# Fitting a minibinder to a Microthrix DUF3703 protein

The surface this binder covers is a largely nonpolar, helical stretch of a DUF3703 domain-containing protein from Microthrix, bordered by loops that offer charged side chains and backbone groups. The minibinder has 66 residues and lays two helices against it. None of these designs has been made or tested, so all structures and binding effects are predictions.

Target sequence: MSGRVPAPLAERLDANLGDARLVASNGDVDRAWMLLEEAHVLSQPWAWPHVRVHLAMLALGWRLRDCTEVVGQALRVLVAGPGSLTGRYPEGNTGRAAEPATRTMPVPDHLRELLELRRG

Starting binder: MSLSSEEEAAEIILRLQFALMDKLLDKLASSGDPRARRIASRSKDEMVEMKQFFRDAFRDRRRRRR

Computed backbone of the complex, before any changes:
Amino acid sequence: MSGRVPAPLAERLDANLGDARLVASNGDVDRAWMLLEEAHVLSQPWAWPHVRVHLAMLALGWRLRDCTEVVGQALRVLVAGPGSLTGRYPEGNTGRAAEPATRTMPVPDHLRELLELRRG
Amino acid sequence: MSLSSEEEAAEIILRLQFALMDKLLDKLASSGDPRARRIASRSKDEMVEMKQFFRDAFRDRRRRRR
């Protein structure tokens, strides 16, 4: 299990987290979730980045008064670190409370290239 | 220092966290609000799947270590 997040991935994660806050504050909730979902797909192999994304999802759900997301994300914050450390995280999972936390989902093509950079 | 000891501690801590979350969801379900009950029920169902996922994952890691 590699311990370091590749720099391009780390930069993309930081950008998505920051941009999600910005567009949410401007009322573009759908785009905010899309940015966080991408961040979730990218973050799952590493414990701390994975937890960071779920914390951001929890914060967004709280701002929107979305009780389903708040409760679901609180649970996911608890398990994200251990999930990454086991190496058995479900690839492609968006991280949303509406999706089962254990469901493997197709990795979007535009993210696949970024995930391949983690090898090299 | 030992990964085996750290994994055992993580397993125990996770079990306690699930137990606490179960109690909190029970309180949410008993609030009388139908939406709160639905959210609590769904979250408890998810926790069953999560508990099984980690049970399998830790079992597999122990077996792969011999």

Each variant is built on the parent, meaning the best design so far. Every change is in the binder, and target residues are identified as such.

## The middle of the first helix and the start of the second

Is it true that changing Met21 to Ser weakens predicted binding? It is, and the parent stays. Met21, in the first helix, rests against target Leu75, whereas the serine variant cannot be placed on the target with confidence. A small polar side chain is probably a poor substitute for one that can reach and cover the leucine.

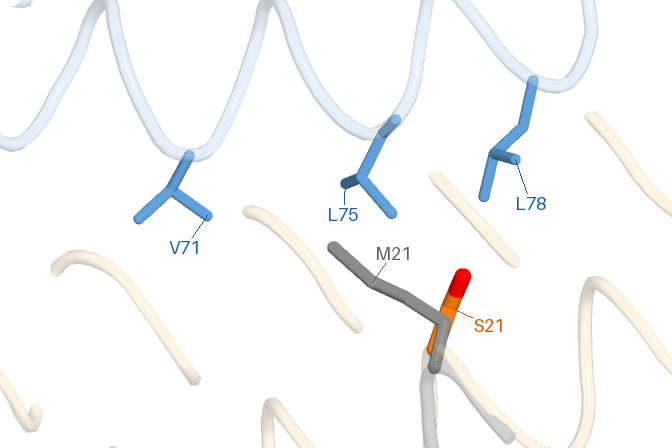
Met21 to Ser, with the old side chain gray, the new one orange, and target Val71, Leu75 and Leu78 blue. The close-ups each come from a single predicted structure, whose polar contacts are dashed; some don't hold up in repeat predictions, and the text doesn't count them.

If the Gln17 to Phe variant were built, would it outbind the parent? Probably not; they are predicted to be about even, so Gln17 remains. Both side chains lie against target Leu78, and the aromatic ring finds no additional partner.

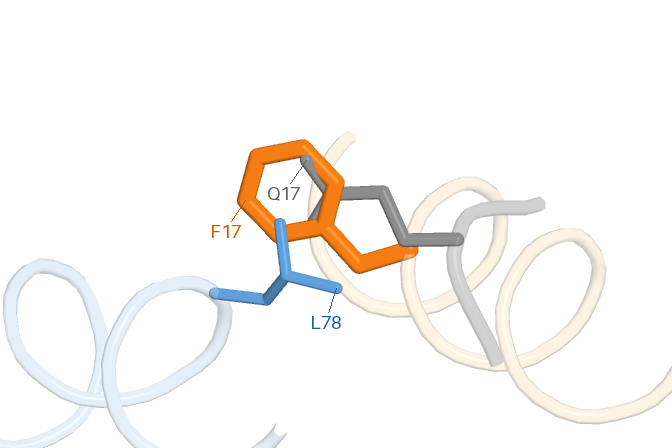
Gln17 to Phe, beside target Leu78.

With Arg35 to Gln as the only difference, would predicted binding stay the same? Yes, roughly, and the change is dropped. Arg35, in the second helix, has no consistent target contact, and glutamine merely grazes target Cys67. The positive charge seems to contribute little.

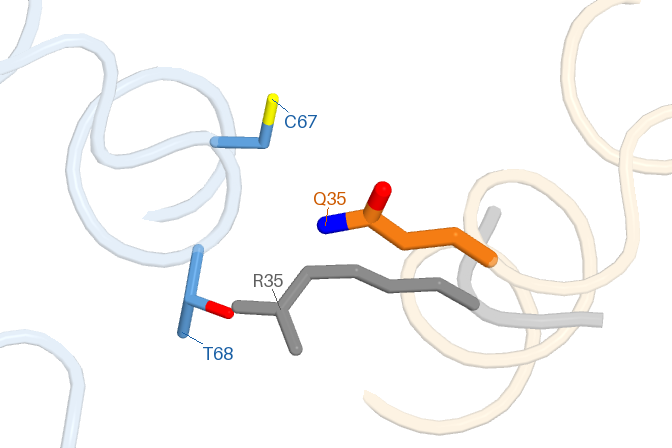
Arg35 to Gln, near target Cys67 and Thr68.

Does combining Leu14 to Ala with Gln17 to Lys make binding more or less avid? Less avid, by prediction, so neither is kept. Lysine stays against target Leu78 and adds a hydrogen bond to its backbone. However, alanine gives up Leu14's packing with target Val79 and Pro82, and binder Met50 also loses Val79. The missing nonpolar contact may outweigh the new bond, though the two changes are not separated.

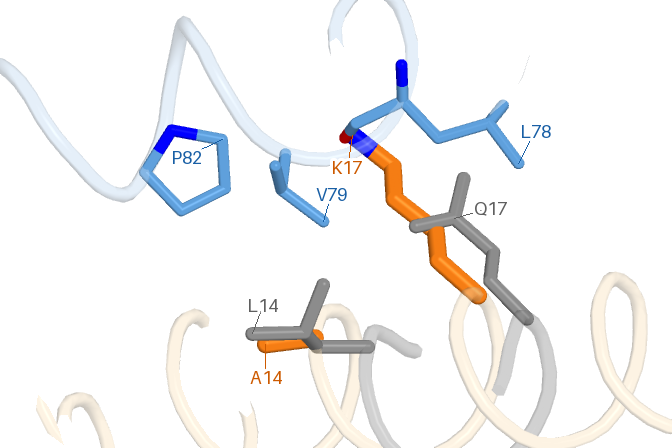
Leu14 to Ala and Gln17 to Lys, with target Leu78, Val79 and Pro82.

## Along the target's helical face

Is a variant with Leu28 to Trp and Phe54 to His a stronger or weaker binder? Weaker, as modelled, and it is set aside. In the parent, Leu28 only skims target Val71, while Phe54 on the second helix covers target Val79, Pro82, Gly83 and Thr86. The variant has no reliable bound arrangement. Histidine may be too polar for that patch, or tryptophan too bulky for its place.

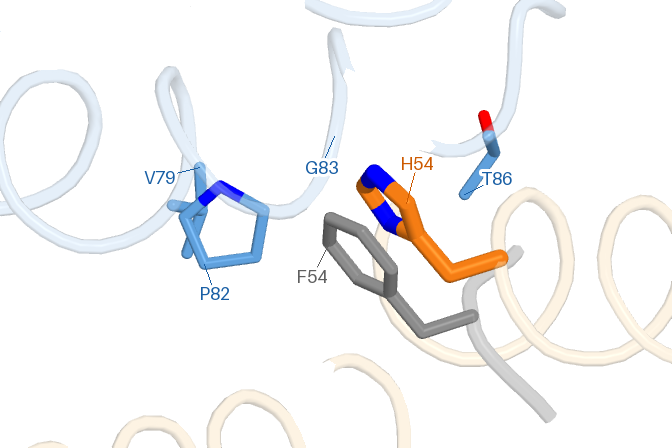
Phe54 to His, with target Val79, Pro82, Gly83 and Thr86.

Would you call Gln17 to Asn a gain, a loss or neutral? It is a predicted gain, and this variant becomes the parent. Asparagine, one carbon shorter, keeps the packing with target Leu78 and also hydrogen-bonds to its backbone. The shorter reach plausibly positions the amide better.

Other contacts shift too. Binder Ile13 and Leu28 settle against target Pro82 and Val71 respectively, while Phe54 loses target Val79 and Pro82, and Ala57 loses target Thr86.

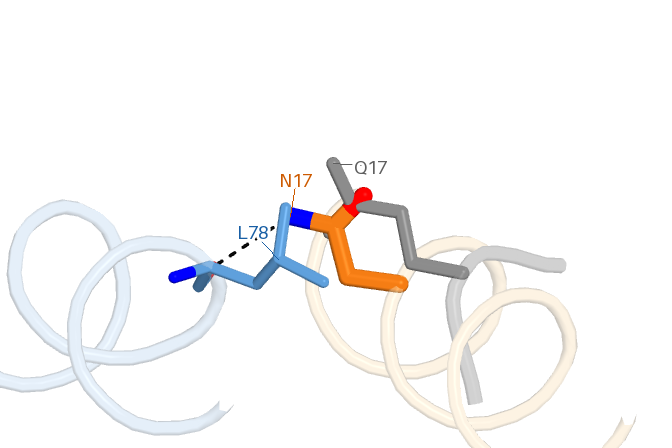
Gln17 to Asn, beside target Leu78.

True or false: does Met21 to Phe together with Phe58 to Tyr loosen binding? False; predicted binding is tighter, and both changes carry forward. Where Met21 meets target Leu75 and Leu78, the broad phenyl ring also covers Val71 and Ala74. On the second helix, Tyr58 preserves the contact with target Thr86 and, now bearing a hydroxyl, hydrogen-bonds to the backbone of target Pro82. Either change could explain the gain.

Binder Phe18 also picks up target Leu75 and Met50 picks up target Arg76, while Leu28 slips from target Val71 and Phe54 from target Thr86.

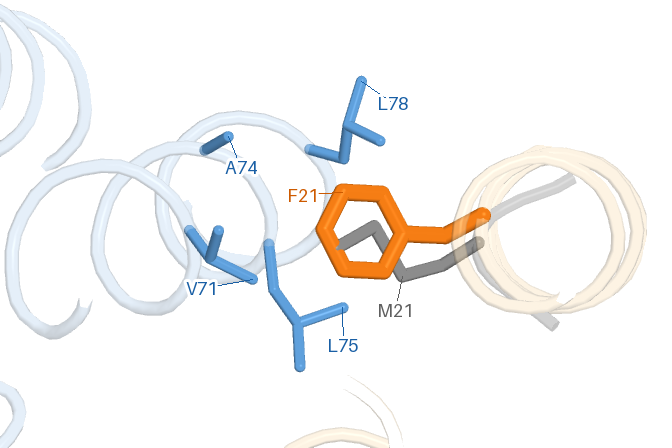
Met21 to Phe, among target Val71, Ala74, Leu75 and Leu78.

Would a variant carrying Asn17 to Trp, Leu25 to Trp and Arg64 to Glu beat this parent? Probably not; it is predicted to fall far short and is discarded. In the parent, Asn17 bonds to the backbone of target Leu78, Leu25 brushes target Val71, and Arg64 has no stable partner. No dependable complex emerges for the variant. Tryptophan removes the amide, and two large rings may crowd the first helix's binding face, but the blame cannot be divided.

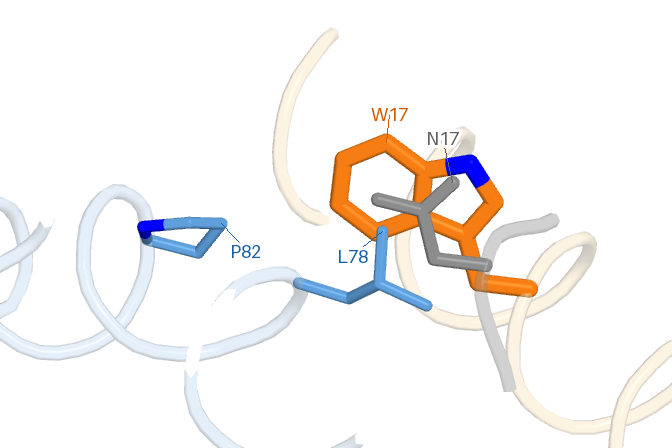
Asn17 to Trp, near target Leu78 and Pro82.

If Leu28 to Ile and Arg64 to Lys were the only differences, would binding hold steady? Yes, it is expected to be about the same, and the parent is retained. Isoleucine touches target Val71 as lightly as leucine does, and neither basic side chain at position 64 steadily engages the target. Both swaps preserve the local chemistry.

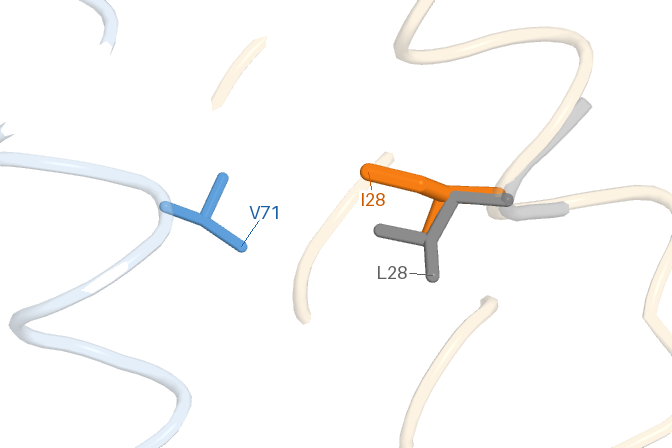
Leu28 to Ile, beside target Val71.

## The second helix and the target's loops

Does the Phe53 to Tyr variant bind less or more avidly than the parent? More avidly, in the prediction, so Tyr53 is adopted. Either ring lies against Arg88 and Thr102 in the target's loops. A hydroxyl may suit these polar surroundings, but the unchanged contacts do not explain the gain.

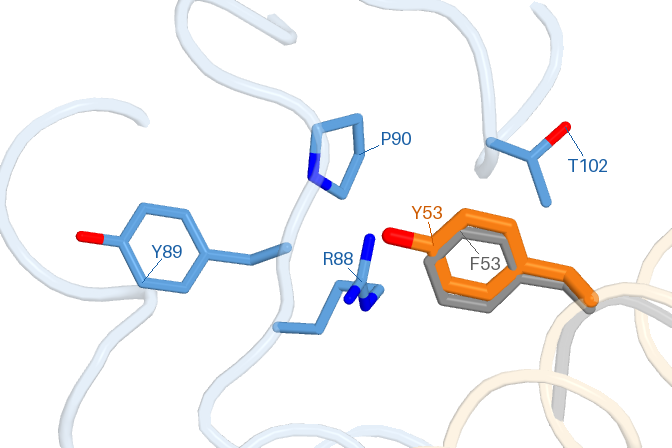
Phe53 to Tyr, with target Arg88, Tyr89, Pro90 and Thr102.

Does Met50 to Ala give a stronger or weaker binder? A far weaker one, as computed, so methionine stays. Met50 reaches target Leu75, Arg76 and Ala101, spanning helix and loop. Alanine manages only a faint touch on target Thr102, and binder Phe18 loses its contact with Leu75 as well. Removing the long, flexible side chain likely leaves a hollow within the interface.

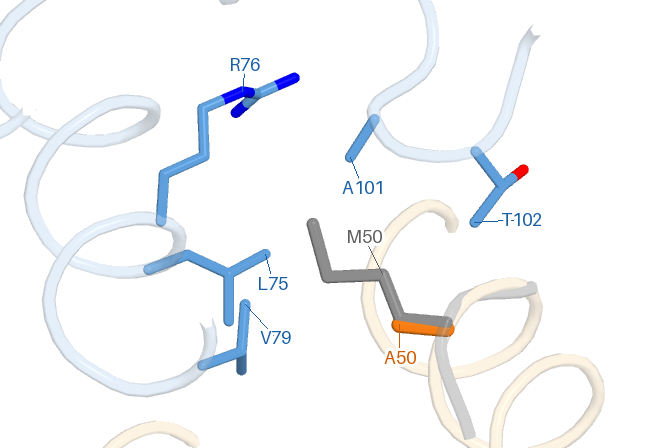
Met50 to Ala, with target Leu75, Arg76, Val79, Ala101 and Thr102.

## The binder's amino end and the central face

Is Glu7 to Leu with Ser43 to Asn a gain, a loss or neutral for binding? A modelled gain, and both enter the parent. Glu7 has no regular partner, but leucine rests on target Leu85, extending the nonpolar contact along the first helix. On the second, Asn43 adds target Gly72 to serine's glancing contacts with Val71 and Leu75. Binder Leu28 regains target Val71, and Glu46 meets target Pro100. The new leucine pairing is a plausible cause, though it is never tried alone.

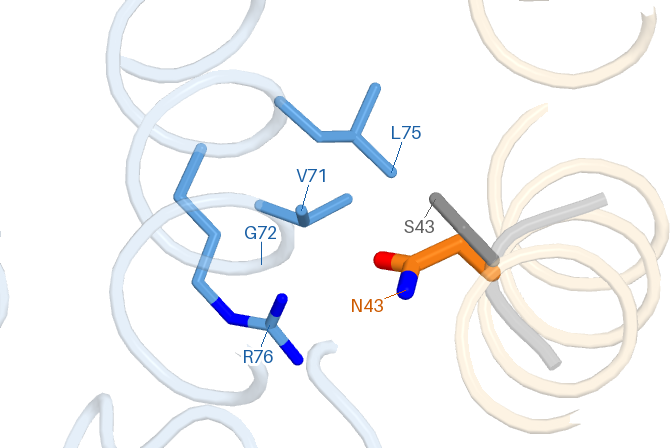
Ser43 to Asn, near target Val71, Gly72, Leu75 and Arg76.

Is it true that the Leu3 to Arg variant binds less tightly? No, predicted binding is roughly equal, and Leu3 stays. Near the binder's amino end, leucine makes no lasting target contact, and arginine only just reaches the target's Ser2.

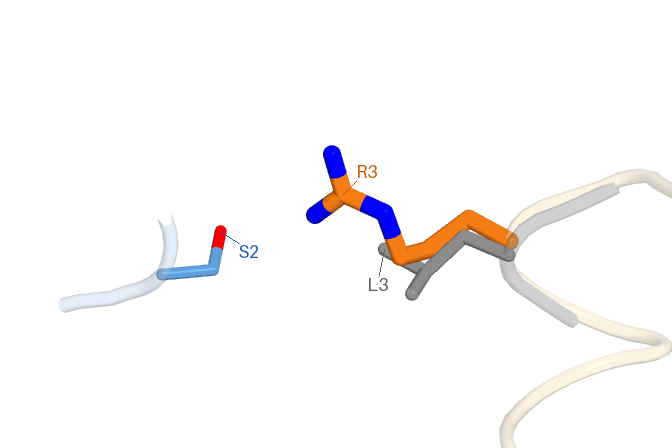
Leu3 to Arg, near target Ser2.

Would Leu3 to Arg beat the parent if built together with Ile13 to Thr? Probably not; the prediction puts them level, and neither change is kept. Position 3 has no steady contact with either side chain. Ile13 also lacks one in this parent, and threonine just skims target Pro82, so there seems little to gain or lose.

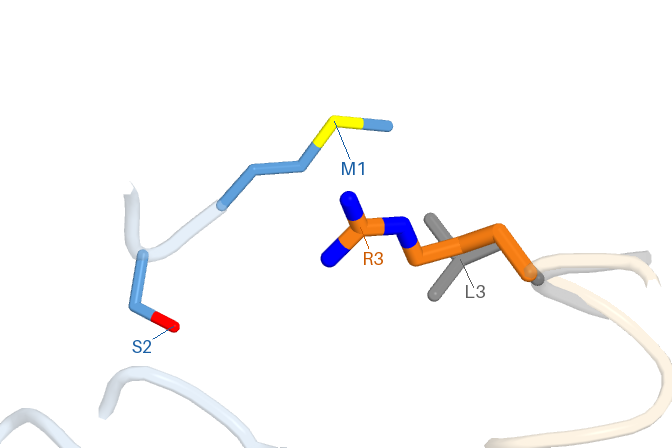
Leu3 to Arg, near target Met1 and Ser2.

What about Phe21 to His with Glu49 to Gly: more avid or less? Less avid, as predicted, and the parent stands. Histidine keeps target Ala74 and Leu75 but loses Val71 and Leu78. Glycine drops Glu49's slight contact with target Thr102, while binder Glu46 loses target Pro100 and Met50 loses target Arg76. A smaller, more polar ring probably covers the patch less well, and glycine may also loosen the second helix.

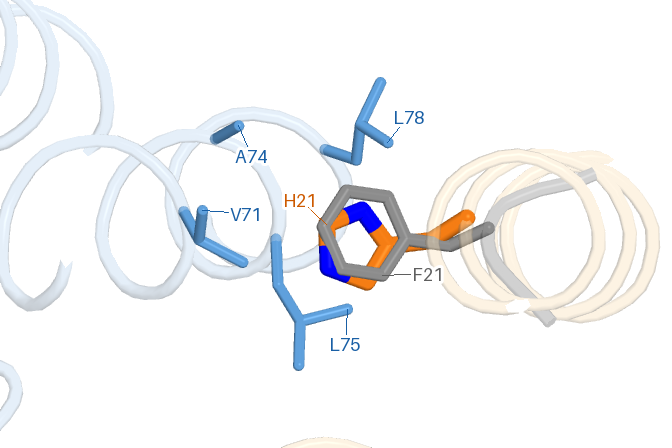
Phe21 to His, among target Val71, Ala74, Leu75 and Leu78.

## Around target Pro82 and Leu85

Would binding remain the same with Glu6 to Arg, Ala10 to Gly and Arg35 to Glu? No, it is predicted to increase, and all three carry forward. Arg6 brushes target Leu85, where glutamate has no steady contact. Gly10 trades alanine's packing against target Pro82 for light touches on Pro82 and Leu85, and position 35 shifts from grazing target Cys67 to grazing Thr68. Binder Ile13 now rests on Pro82 again. Glycine may let the helix settle closer, but these faint contacts leave the cause uncertain.

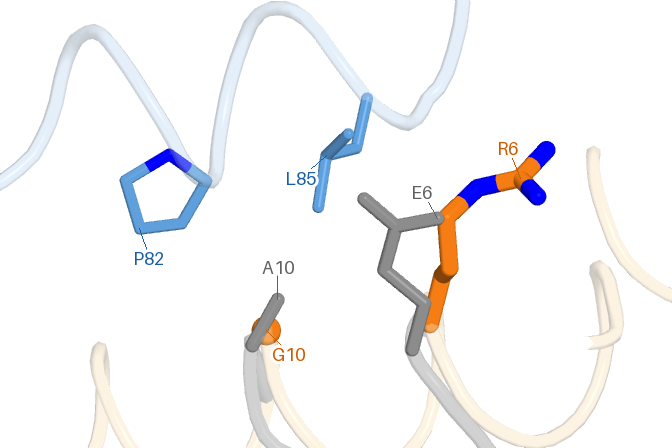
Ala10 to Gly and Glu6 to Arg, with target Pro82 and Leu85.

Is the variant with Gly10 to Gln, Leu25 to Met and Asp56 to Gly stronger or weaker? Much weaker in predicted binding, so it is dropped. Gln10 and Met25 turn light touches into packing against target Leu85 and Val71 respectively, while position 56 still only grazes target Arg88. Yet binder Ile13 loses target Pro82, and Tyr58 loses its bond to that residue's backbone. The hydrogen bond to the backbone of target Thr86 passes from binder Arg64 to Arg61. Glutamine may wedge the surfaces apart, or Gly56 may destabilize its helix.

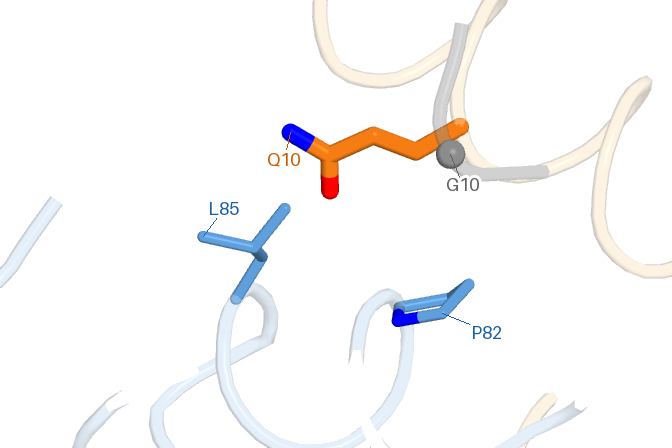
Gly10 to Gln, with target Pro82 and Leu85.

How would you class Leu14 to Phe, Asn43 to Thr and Phe54 to Tyr together: gain, loss or neutral? They are a computed loss, and none is kept. Phe14 meets target Val79 and Pro82 just as leucine does, and Thr43 replaces asparagine's light contacts with packing against target Val71. Tyr54 keeps target Gly83 but loses Val79, while binder Leu28 and Met50 lose target Val71 and Arg76 respectively. Extra bulk around Val79 may disturb the fit, although no single change is isolated.

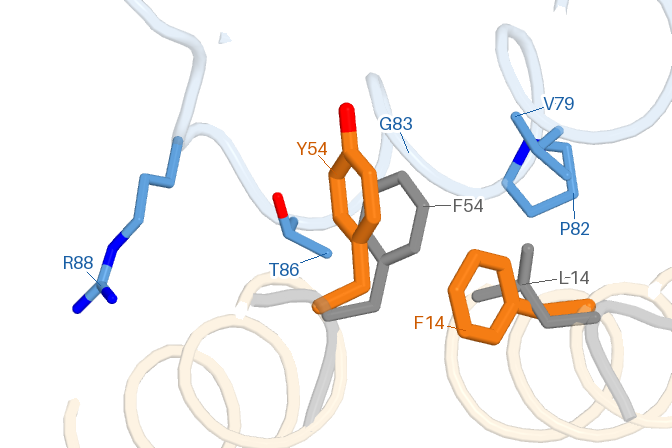
Leu14 to Phe and Phe54 to Tyr, with target Val79, Pro82, Gly83, Thr86 and Arg88.

## The whole interface

The best design combines Glu6 to Arg, Glu7 to Leu, Ala10 to Gly, Gln17 to Asn, Met21 to Phe, Arg35 to Glu, Ser43 to Asn, Phe53 to Tyr and Phe58 to Tyr. It is predicted to bind far better than the starting binder, and its interface is modelled with confidence.

Final binder: MSLSSRLEAGEIILRLNFALFDKLLDKLASSGDPEARRIASRNKDEMVEMKQYFRDAYRDRRRRRR

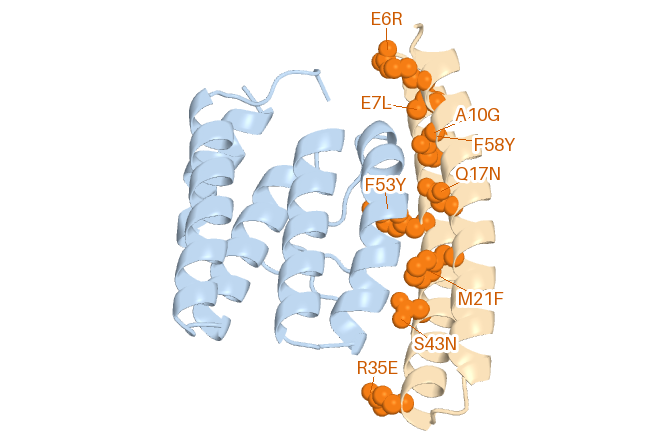
The final complex, with the target pale blue, the binder pale orange and side chains that differ from the start as orange spheres.

The predictions favor a continuous nonpolar cover over target Val71, Leu75, Leu78, Val79 and Pro82, supplied by binder Ile13, Leu14, Phe18, Phe21, Leu28, Ile39, Met47, Met50 and Phe54. Single changes give the clearest case for substantial hydrophobic side chains at positions 21 and 50. Support for Leu7, Gly10, Leu14 and Phe54, and for phenylalanine specifically at 21, comes from combined changes and is less certain.

Around that cover, the favored design places polar groups against the target's backbone: Asn17 at Leu78, Tyr58 at Pro82, Arg64 at Thr86, and Arg42 at Ala97 and Ala98. Tyrosine is preferred to phenylalanine at position 53, beside the loops. Binder Glu46 and Asp60 form salt bridges with target Arg76 and Arg88, though no variant tests their worth.

The predictions argue against shrinking positions 21 or 50. More tentatively, they disfavor histidine in the nonpolar patch, tryptophans along the first helix, a long side chain at position 10 and glycine within the second helix. Above all, they favor new contacts that leave the central packing largely in place.